# Mutations in a helical minibinder against a Sphingomonadales TetR family regulator

An aspartate interrupts an otherwise largely hydrophobic stretch of helix on the target, a putative TetR family transcriptional regulator from Sphingomonadales. A 64-residue, three-helix minibinder is modelled across this stretch. All structures here are computed, and every statement about binding is a prediction drawn from the modelled interface, not a measurement.

Target sequence: MTGISATMPPRRNGRPRREDAARKIVQLLDTAAEIFIRDGYAGASIDRIAAAAGVGKPTIYARFGSKANLLKMVIEHILENRLVAIDDRITACTAEEGLKEQLANIITASTEPMFVGIFRLFLTEANNFPEIFAAFHSTTELQSKRLLIEHLARHREFDSLKASREETAGILLDMVSALVVMTSVRSDSHQTLSARQEASRIVDVILHGLLPAQIPSP

Starting binder sequence: SREEMRAVVLYLMEKARDLAKVYLRIHGRSITPEAIERDAEQEVRIQVSDDPEFLEVFEEILRE

The two are predicted to dock like this:
């Protein structure tokens, strides 16, 4: 089933070959995600992923180097275009309301079903495969933390926080990760609050603890 | 599964301990293992209070 462009359609009018290669990479990453979720990290093999995606095993090794790096690329793919800076959409909002919207964006991206399915690997297999932890750390923390740190830096209202911007962002993300892990094991978890409501709860709790005790949250 | 829920609760406790350390420091409170655990337990109890299955697993872990 693999190894040729068996779907050899006519060239798309006006489309560069780079776009065709990009579509093949997207398809490969989606296939890999499904296999990781279905079979677990230990059970997923490069051979099975290659066969399911219709590519040669050498292609995967040449492009990704290892199963661990393929997992990292899957995680980045799932998060792509879902983590956005919430700046152009905030009108007449307080800095605190903007933080809630940014955190809601992160919660929505992190509770996407494929991300949650991949995150179960962290809960169940990371002790046996430390590279799973590294894959989540280098992707989720890097991208989401940057967005939160940038928001905190843009608004003077946060200059009085008793923790650094990095510590504050880390705490907020720890609360998001708590939500993600609970979601990962509950089949009907959507009876919980919306992403915006969850973001509001998290921000309210954290800001009360990090702002000076004599000055209420805005 | 119950084993997965247990893994989740243990993960929540680890994250709550990290939070407790920061809160104790910035509020000038003693950073002792006992204070960290007490604050972490309080936080996780809040997180799981709406879910009877998770709450049961949490209470079971505390008894250990």
């Amino acid at each position: 089933m693999t190894g040729i462009s068996a779907t050899m359609p006519p060239r798309r009018n006006g489309r560069p070959r780079r776009e065709d290669a990009a579509r093949k990479i997207v398809q490969l990453l989606d296939t890999a995600a499904e296999i990781f979720i279905r079979d677990g990290y230990a059970g997923a093999s490069i051979d099975r992923i290659a066969a399911a995606a219709g590519v040669g095993k050498p292609t995967i090794y040449a492009r990704f180097g290892s199963k661990a790096n393929l997992l990292k690329m899957v995680i980045e793919h799932i998060l792509e275009n879902r983590l956005v800076a919430i700046d152009d959409r905030i009108t007449a909002c307080t800095a605190e309301e903007g933080l809630k919207e940014q955190l809601a964006n992160i919660i929505t991206a992190s509770t996407e079903p494929m991300f949650v399915g991949i995150f179960r690997l962290f809960l169940t297999e990371a002790n046996n495969f430390p590279e799973i932890f590294a894959a989540f750390h280098s992707t989720t923390e890097l991208q989401s933390k940057r967005l939160l740190i940038e928001h905190l830096a843009r608004h003077r209202e946060f200059d009085s926080l008793k923790a650094s911007r990095e510590e504050t962002a880390g705490i907020l993300l720890d609360m998001v990760s708590a939500l993600v892990v609970m979601t990962s094991v509950r089949s009907d978890s959507h009876q919980t609050l919306s992403a915006r409501q969850e973001a509001s709860r998290i921000v309210d709790v954290i800001l009360h603890g990090l702002l000076p005790a004599q000055i209420p949250s805005p | 599964s119950r084993e997965e829920m247990r893994a989740v609760v243990l993960y929540l406790m680890e994250k709550a301990r990290d939070l407790a350390k920061v809160y104790l420091r910035i509020h000038g409170r003693s950073i002792t293992p006992e204070a960290i655990e007490r604050d972490a337990e309080q936080e996780v109890r809040i997180q799981v209070s709406d879910d009877p299955e998770f709450l049961e697993v949490f209470e079971e872990i505390l008894r250990e």

At the start, binder helix 1 supplies most of the interface. Its V8, Y11 and L12 gather around target V181, while its E4, K15 and R25 form salt bridges with target R120, D174 and E167, respectively. Each candidate is built from, and compared with, the best design so far.

## 1. L12E

Binder L12, in helix 1, rests against target A178, V181 and M182. Glutamate here is predicted to diminish binding greatly, and leucine stays. The candidate cannot be placed reliably on the target, probably because a carboxylate is costly to bury among nonpolar side chains.

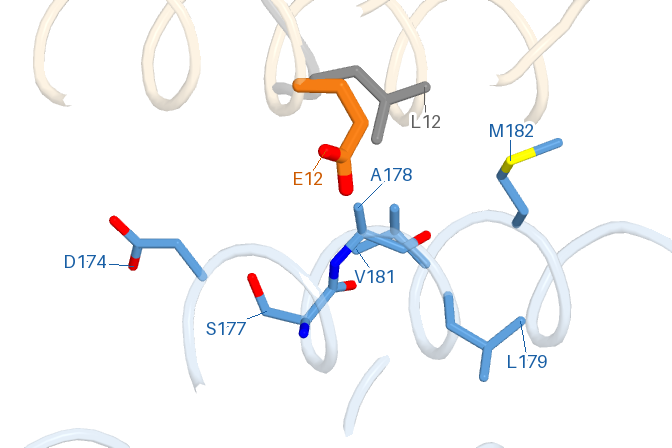
L12E is overlaid on the earlier pose near target A178, V181 and M182, with the old side chain gray, the new one orange and target residues blue. The close-ups each come from a single predicted structure, whose polar contacts are dashed; the text counts only contacts that most of the models share.

## 2. E4L/K15Y/Q47K

Binder E4 and K15 pair with target R120 and D174, while Q47 in helix 2 grazes target M175, A178 and M182. Predicted affinity falls sharply, and the mutations are dropped. No dependable pose emerges. Removing the partners for both salt bridges and placing lysine beside a hydrophobic surface could each contribute.

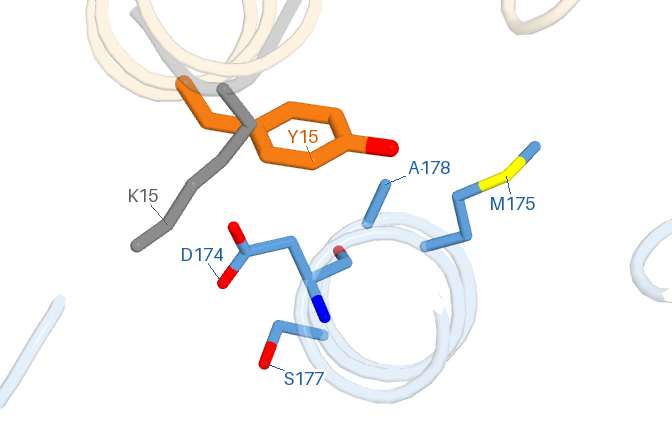
K15Y is shown beside target D174, M175, S177 and A178.

## 3. L12I

The binder leucine facing target A178, V181 and M182 becomes its isomer. The modelled interaction gets stronger, and L12I is carried forward. Isoleucine meets the same residues; elsewhere, binder L19 reaches target I206 and binder Y11 leaves target F122. The β-branched shape may seat the helix differently, although the local contacts do not explain the gain.

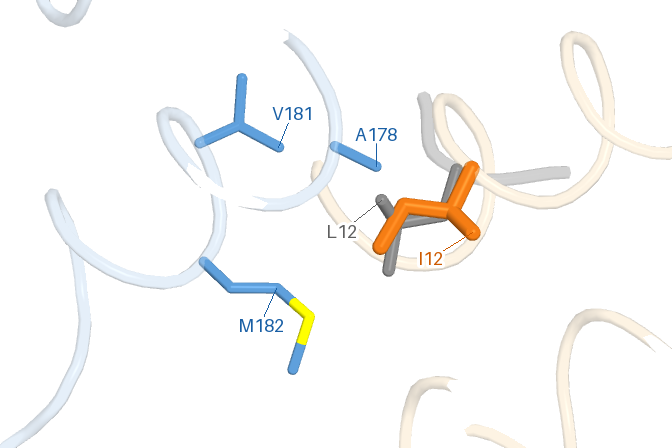
L12I is shown with target A178, V181 and M182.

## 4. F54H

In helix 3, binder F54 lies against target M182, V185 and R186. Predicted binding is reduced with histidine, so phenylalanine remains. H54 keeps the first two contacts but loses R186, the pose shifts, and binder D51 meets target M182. The smaller, more polar ring probably covers this hydrophobic patch less well.

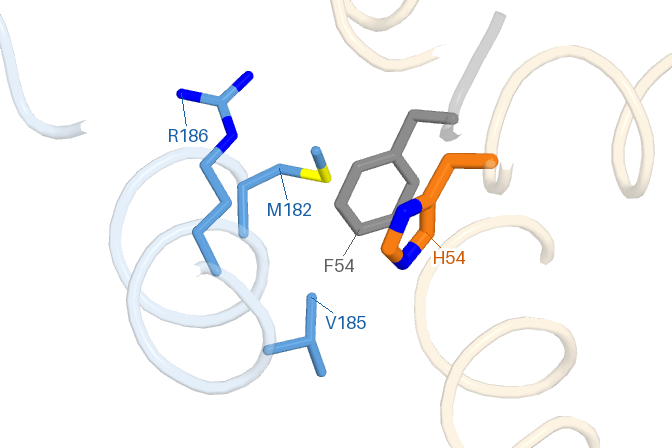
F54H appears alongside target M182, V185 and R186.

## 5. F58Y

Binder F58, also in helix 3, has no lasting contact with the target. With tyrosine the modelled interface deteriorates, and the mutation is discarded. Y58 has no steady partner either, so contacts do not explain the result. The added hydroxyl might disturb the binder's own packing.

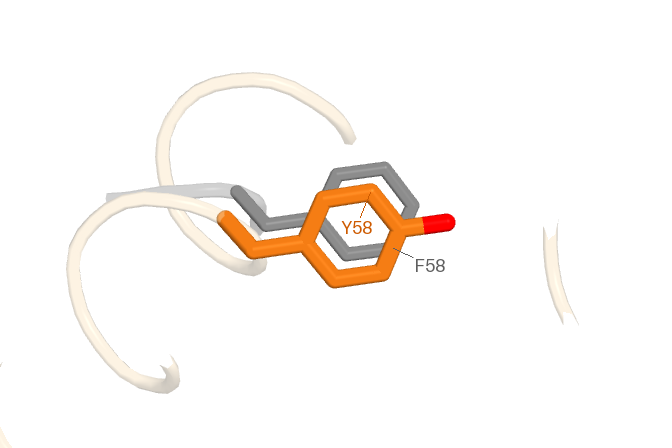
F58Y is shown with no target residue near enough to draw.

## 6. M5I/V8I/I12E

Along helix 1, binder M5 brushes target V185, binder V8 contacts target V181, M182 and V185, and binder I12 contacts target A178, V181 and M182. The modelled interaction gets much weaker, and none of the mutations is kept. The binder finds no reliable placement. Glutamate at position 12 is the likeliest cause, since it has the same effect alone in candidate 1.

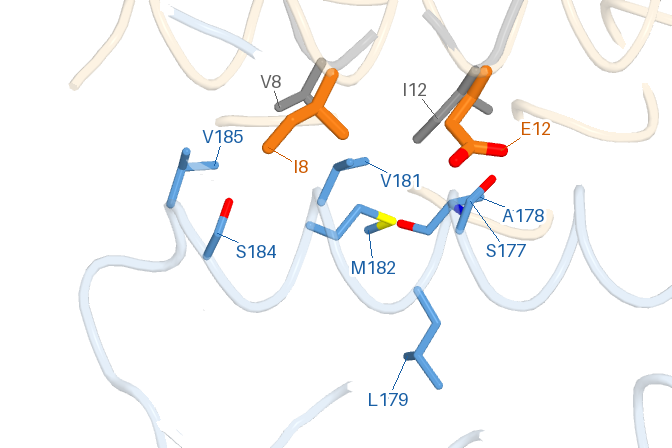
V8I and I12E are overlaid on the earlier pose near target A178, V181, M182 and V185.

## 7. E43I

Binder E43, in helix 2, makes only glancing contact with target M175. Isoleucine is predicted to boost binding greatly, making this the best design so far. I43 settles against target L211 and the pose shifts. Binder Y23 gains packing with target I206 and L211, and binder L19 with target D174. Binder Y11 leaves target S177, and binder K15 stops packing against D174. Replacing a charge with a nonpolar side chain probably lets helix 2 approach the hydrophobic surface.

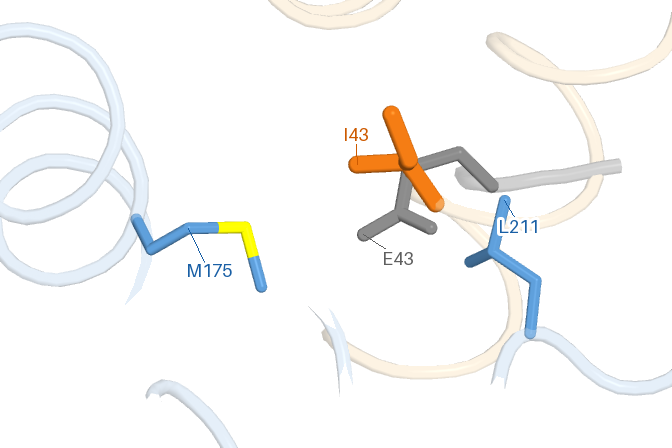
E43I is shown with target M175 and L211.

## 8. Y23M/E41D/I46Y

Binder Y23 touches target I206, G209 and L211. In helix 2, E41 has no steady partner, while I46 lies against target R201, V205, L211 and P212. Predicted affinity falls, and the candidate is set aside. M23 contacts target V205 and I206 but loses G209 and L211, and D41 remains unengaged. Y46 adds target M175 and hydrogen bonds to target R201. These bonds may fail to offset losses at position 23, though no mutation is isolated.

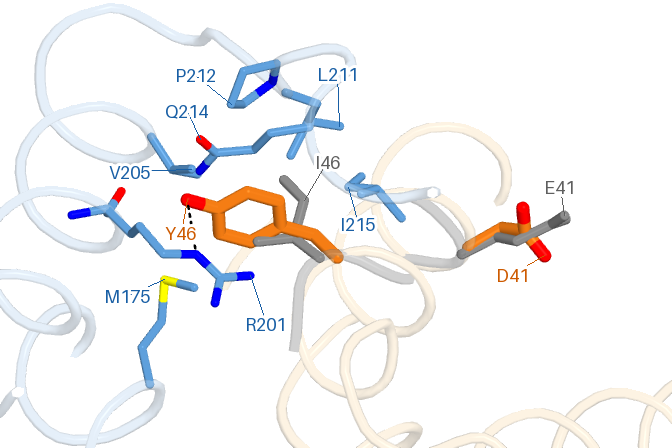
I46Y and E41D are shown, with target residues including M175, R201, V205 and L211.

## 9. L19E/D39V/I46F

Binder L19 contacts target I171 and D174, binder D39 contacts target L211, and binder I46 sits against target R201, V205, L211 and P212. The modelled interface improves, and all three mutations are carried forward.

F46 gives up target P212 but adds M175, I202 and a backbone hydrogen bond to R201. V39 only skims target L211. E19 retains leucine's partners and adds target M175, although its charge lies close to that of target D174. The ring's wider hydrophobic reach may outweigh this repulsion, but the gain belongs to the three mutations together.

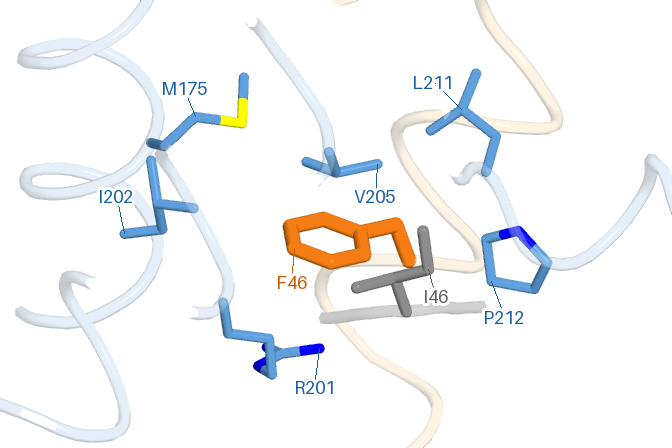
I46F is shown among target M175, R201, I202, V205, L211 and P212.

## 10. D51L

Binder D51, in the loop before helix 3, forms a salt bridge with target R186. Predicted binding is essentially unchanged by leucine, and aspartate stays. L51 leans on target M182 instead, so nonpolar contact may roughly compensate for the lost ion pair.

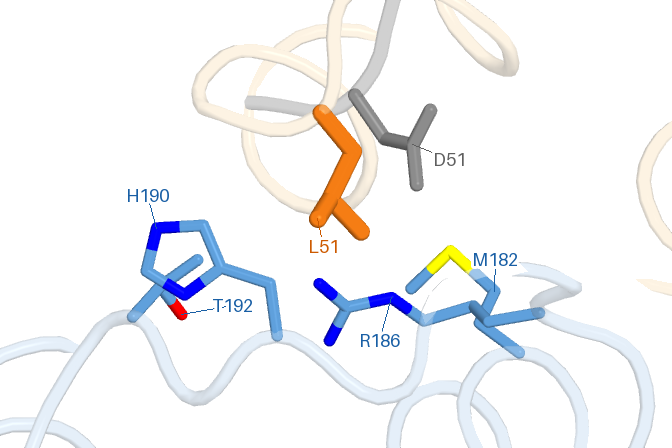
D51L appears near target M182, R186, H190 and T192.

## 11. R25F/Q42F/F54L

Binder R25 touches target A163 and pairs with target E167, binder Q42 contacts target L211, and binder F54 covers target M182 and V185. Predicted affinity falls steeply, and the set is dropped. F25 lies against target K162 and A163 without the salt bridge, F42 moves to target I215, and L54 keeps only target M182. Losses in several regions probably add up, but their shares are unknown.

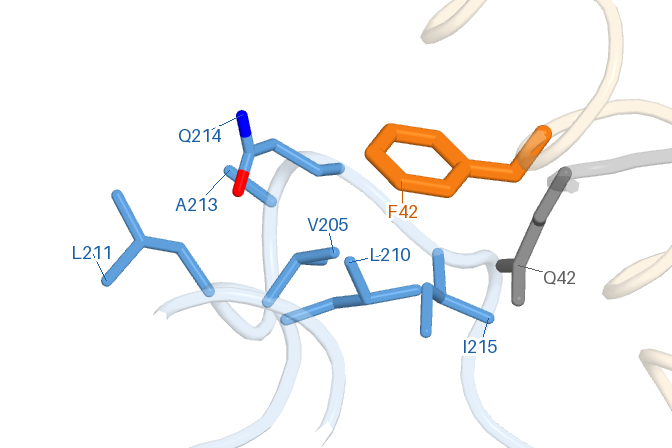
Q42F is shown with target residues including V205, L211 and I215.

## 12. I26Y

Near the end of helix 1, binder I26 touches target A163. The modelled interaction gets weaker with tyrosine, so isoleucine is retained. Y26 adds target L161, T168, I206 and L207, with a hydrogen bond to T168. Meanwhile, binder V22 and R25 lose packing with target E167, and binder E19 with target M175. The bulky ring may gain its contacts at its neighbours' expense.

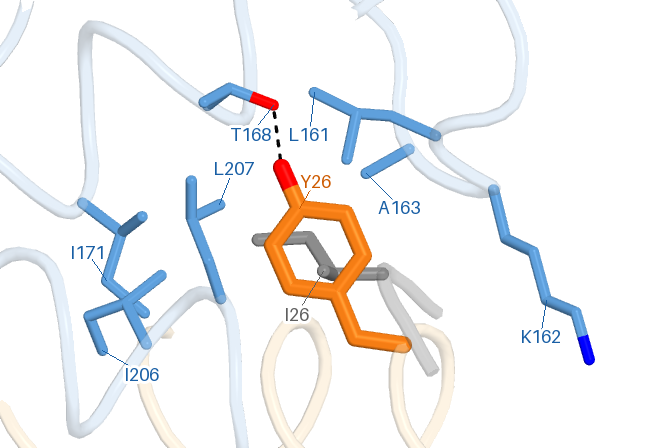
I26Y is shown with target residues including L161, A163, T168, I206 and L207.

## 13. I12L/Y23L/Q42R

Binder I12 now contacts target A178 and M182, binder Y23 meets target I206, G209 and L211, and binder Q42 also touches L211. Predicted affinity holds about level, and the mutations are not adopted. L12 keeps the same partners, L23 retains only target I206, and R42 grazes target I215. The lost loop contacts appear dispensable in this combination, although opposing effects could cancel.

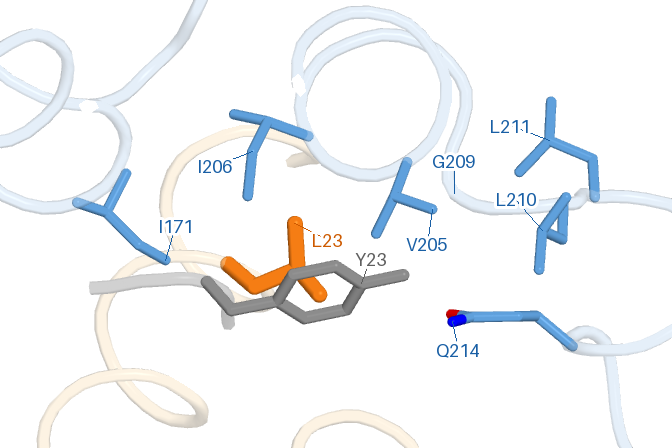
Y23L appears with target residues including I171, I206, G209 and L211.

## 14. R38E

Binder R38, in helix 2, makes no persistent target contact. Reversing its charge leaves predicted binding about the same, and arginine stays. E38 is likewise unengaged, suggesting that charge matters little here.

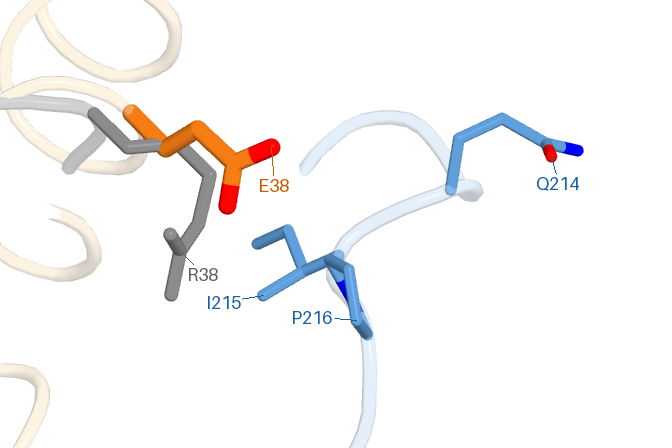
R38E is shown with target Q214, I215 and P216.

## 15. D50P

Binder loop residue D50 lies near the like-charged target E198. The modelled interface is neither better nor worse with proline, which is not kept. P50 contacts target L193 and R201 and makes a backbone hydrogen bond to target T192. However, binder E4 and K15 lose their salt bridges, possibly cancelling the local benefit.

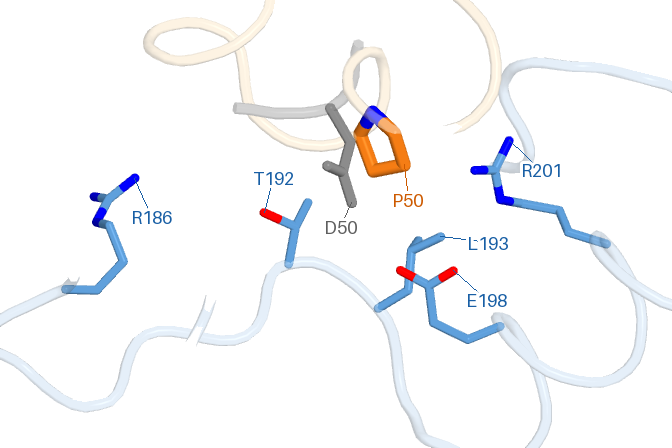
D50P is shown near target R186, T192, L193, E198 and R201.

## 16. S1M

The binder's N-terminal serine lightly brushes target V185. Methionine has no clear effect on predicted affinity, and serine remains. M1 forms no lasting contact, as might be expected at a mobile chain end.

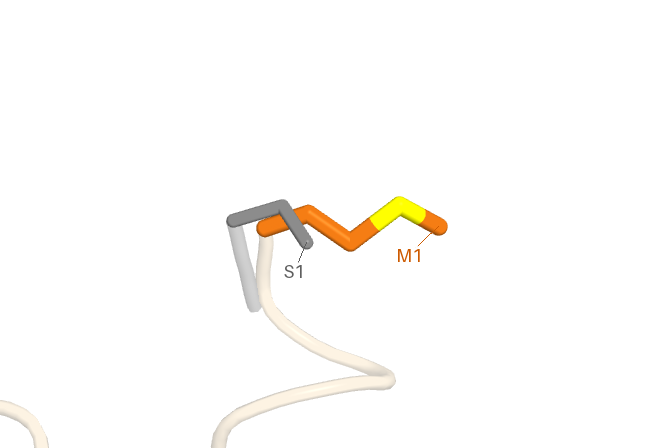
S1M is shown without any target residue in drawing range.

## 17. Q47F

Binder Q47 now rests against target M175 and A178. The modelled interaction stays about as strong with phenylalanine, so glutamine is retained. F47 adds target M182, but binder E19 and I43 lose target M175, and binder K15 loses its salt bridge to target D174. The ring seems to redistribute contact without a net gain.

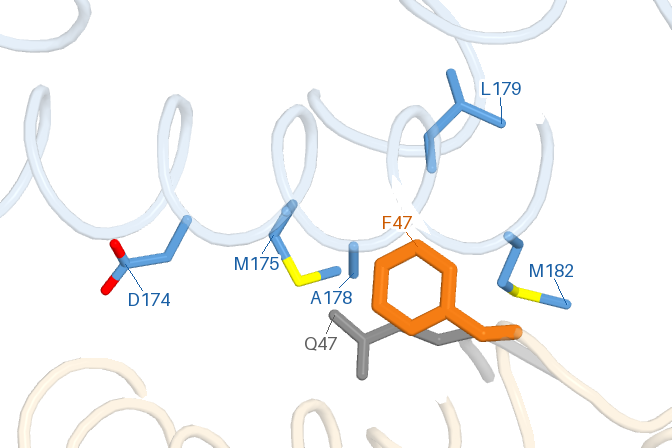
Q47F appears beside target D174, M175, A178, L179 and M182.

## 18. E4R/I26L/F46Y

Binder E4 pairs with target R120 and touches V185, binder I26 meets target A163, and binder F46 spans target M175, R201, I202, V205 and L211. Predicted binding is effectively unchanged, and the set is not carried forward. R4 loses the salt bridge, while L26 adds target L161. Y46 exchanges target I202 for P212 and lacks the hydrogen bond to R201. The two conservative mutations probably preserve enough packing, and the R120 pairing appears dispensable in this setting.

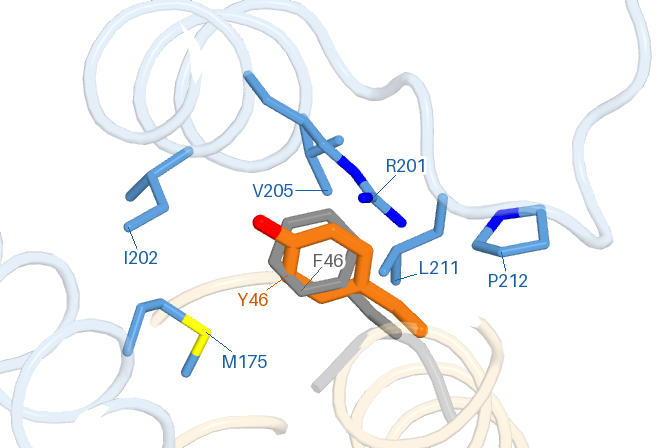
F46Y is shown among target M175, R201, I202, V205, L211 and P212.

## The resulting design and the target's preferences

The best design overall is candidate 9, which carries L12I/L19E/D39V/E43I/I46F. Its predicted binding is greatly improved over the start, and its interface is modelled with confidence.

Final binder sequence: SREEMRAVVLYIMEKARDEAKVYLRIHGRSITPEAIERVAEQIVRFQVSDDPEFLEVFEEILRE

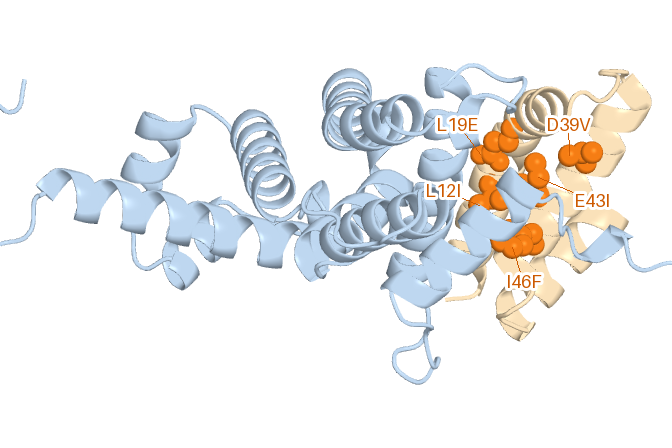
The whole final complex is shown with the target pale blue, the binder pale orange and side chains that differ from the start as orange spheres.

The predictions favor nonpolar coverage of two target patches. Binder V8, Y11, I12 and F54 cover the first, around target A178, V181, M182 and V185. Position 12 suits a branched aliphatic residue, with isoleucine ahead in the direct comparison, and position 54 prefers phenylalanine to histidine. Binder helix 2 covers the second, around target M175, I202, V205 and L211. Here isoleucine at 43 gives the largest predicted gain from a single mutation, while phenylalanine at 46 is supported only as part of a group.

Binder K15 and R25 complement target D174 and E167, although neither is mutated alone. The salt bridges from binder positions 4 and 51 appear more replaceable, and positions 1, 38, 47 and 50 tolerate the single mutations tried.

The predictions disfavor glutamate at binder positions 12 and 43, and tyrosine at 26 and 58. They favor hydrophobic side chains that fit the two patches without displacing their neighbours, since added contacts alone do not reliably raise predicted affinity.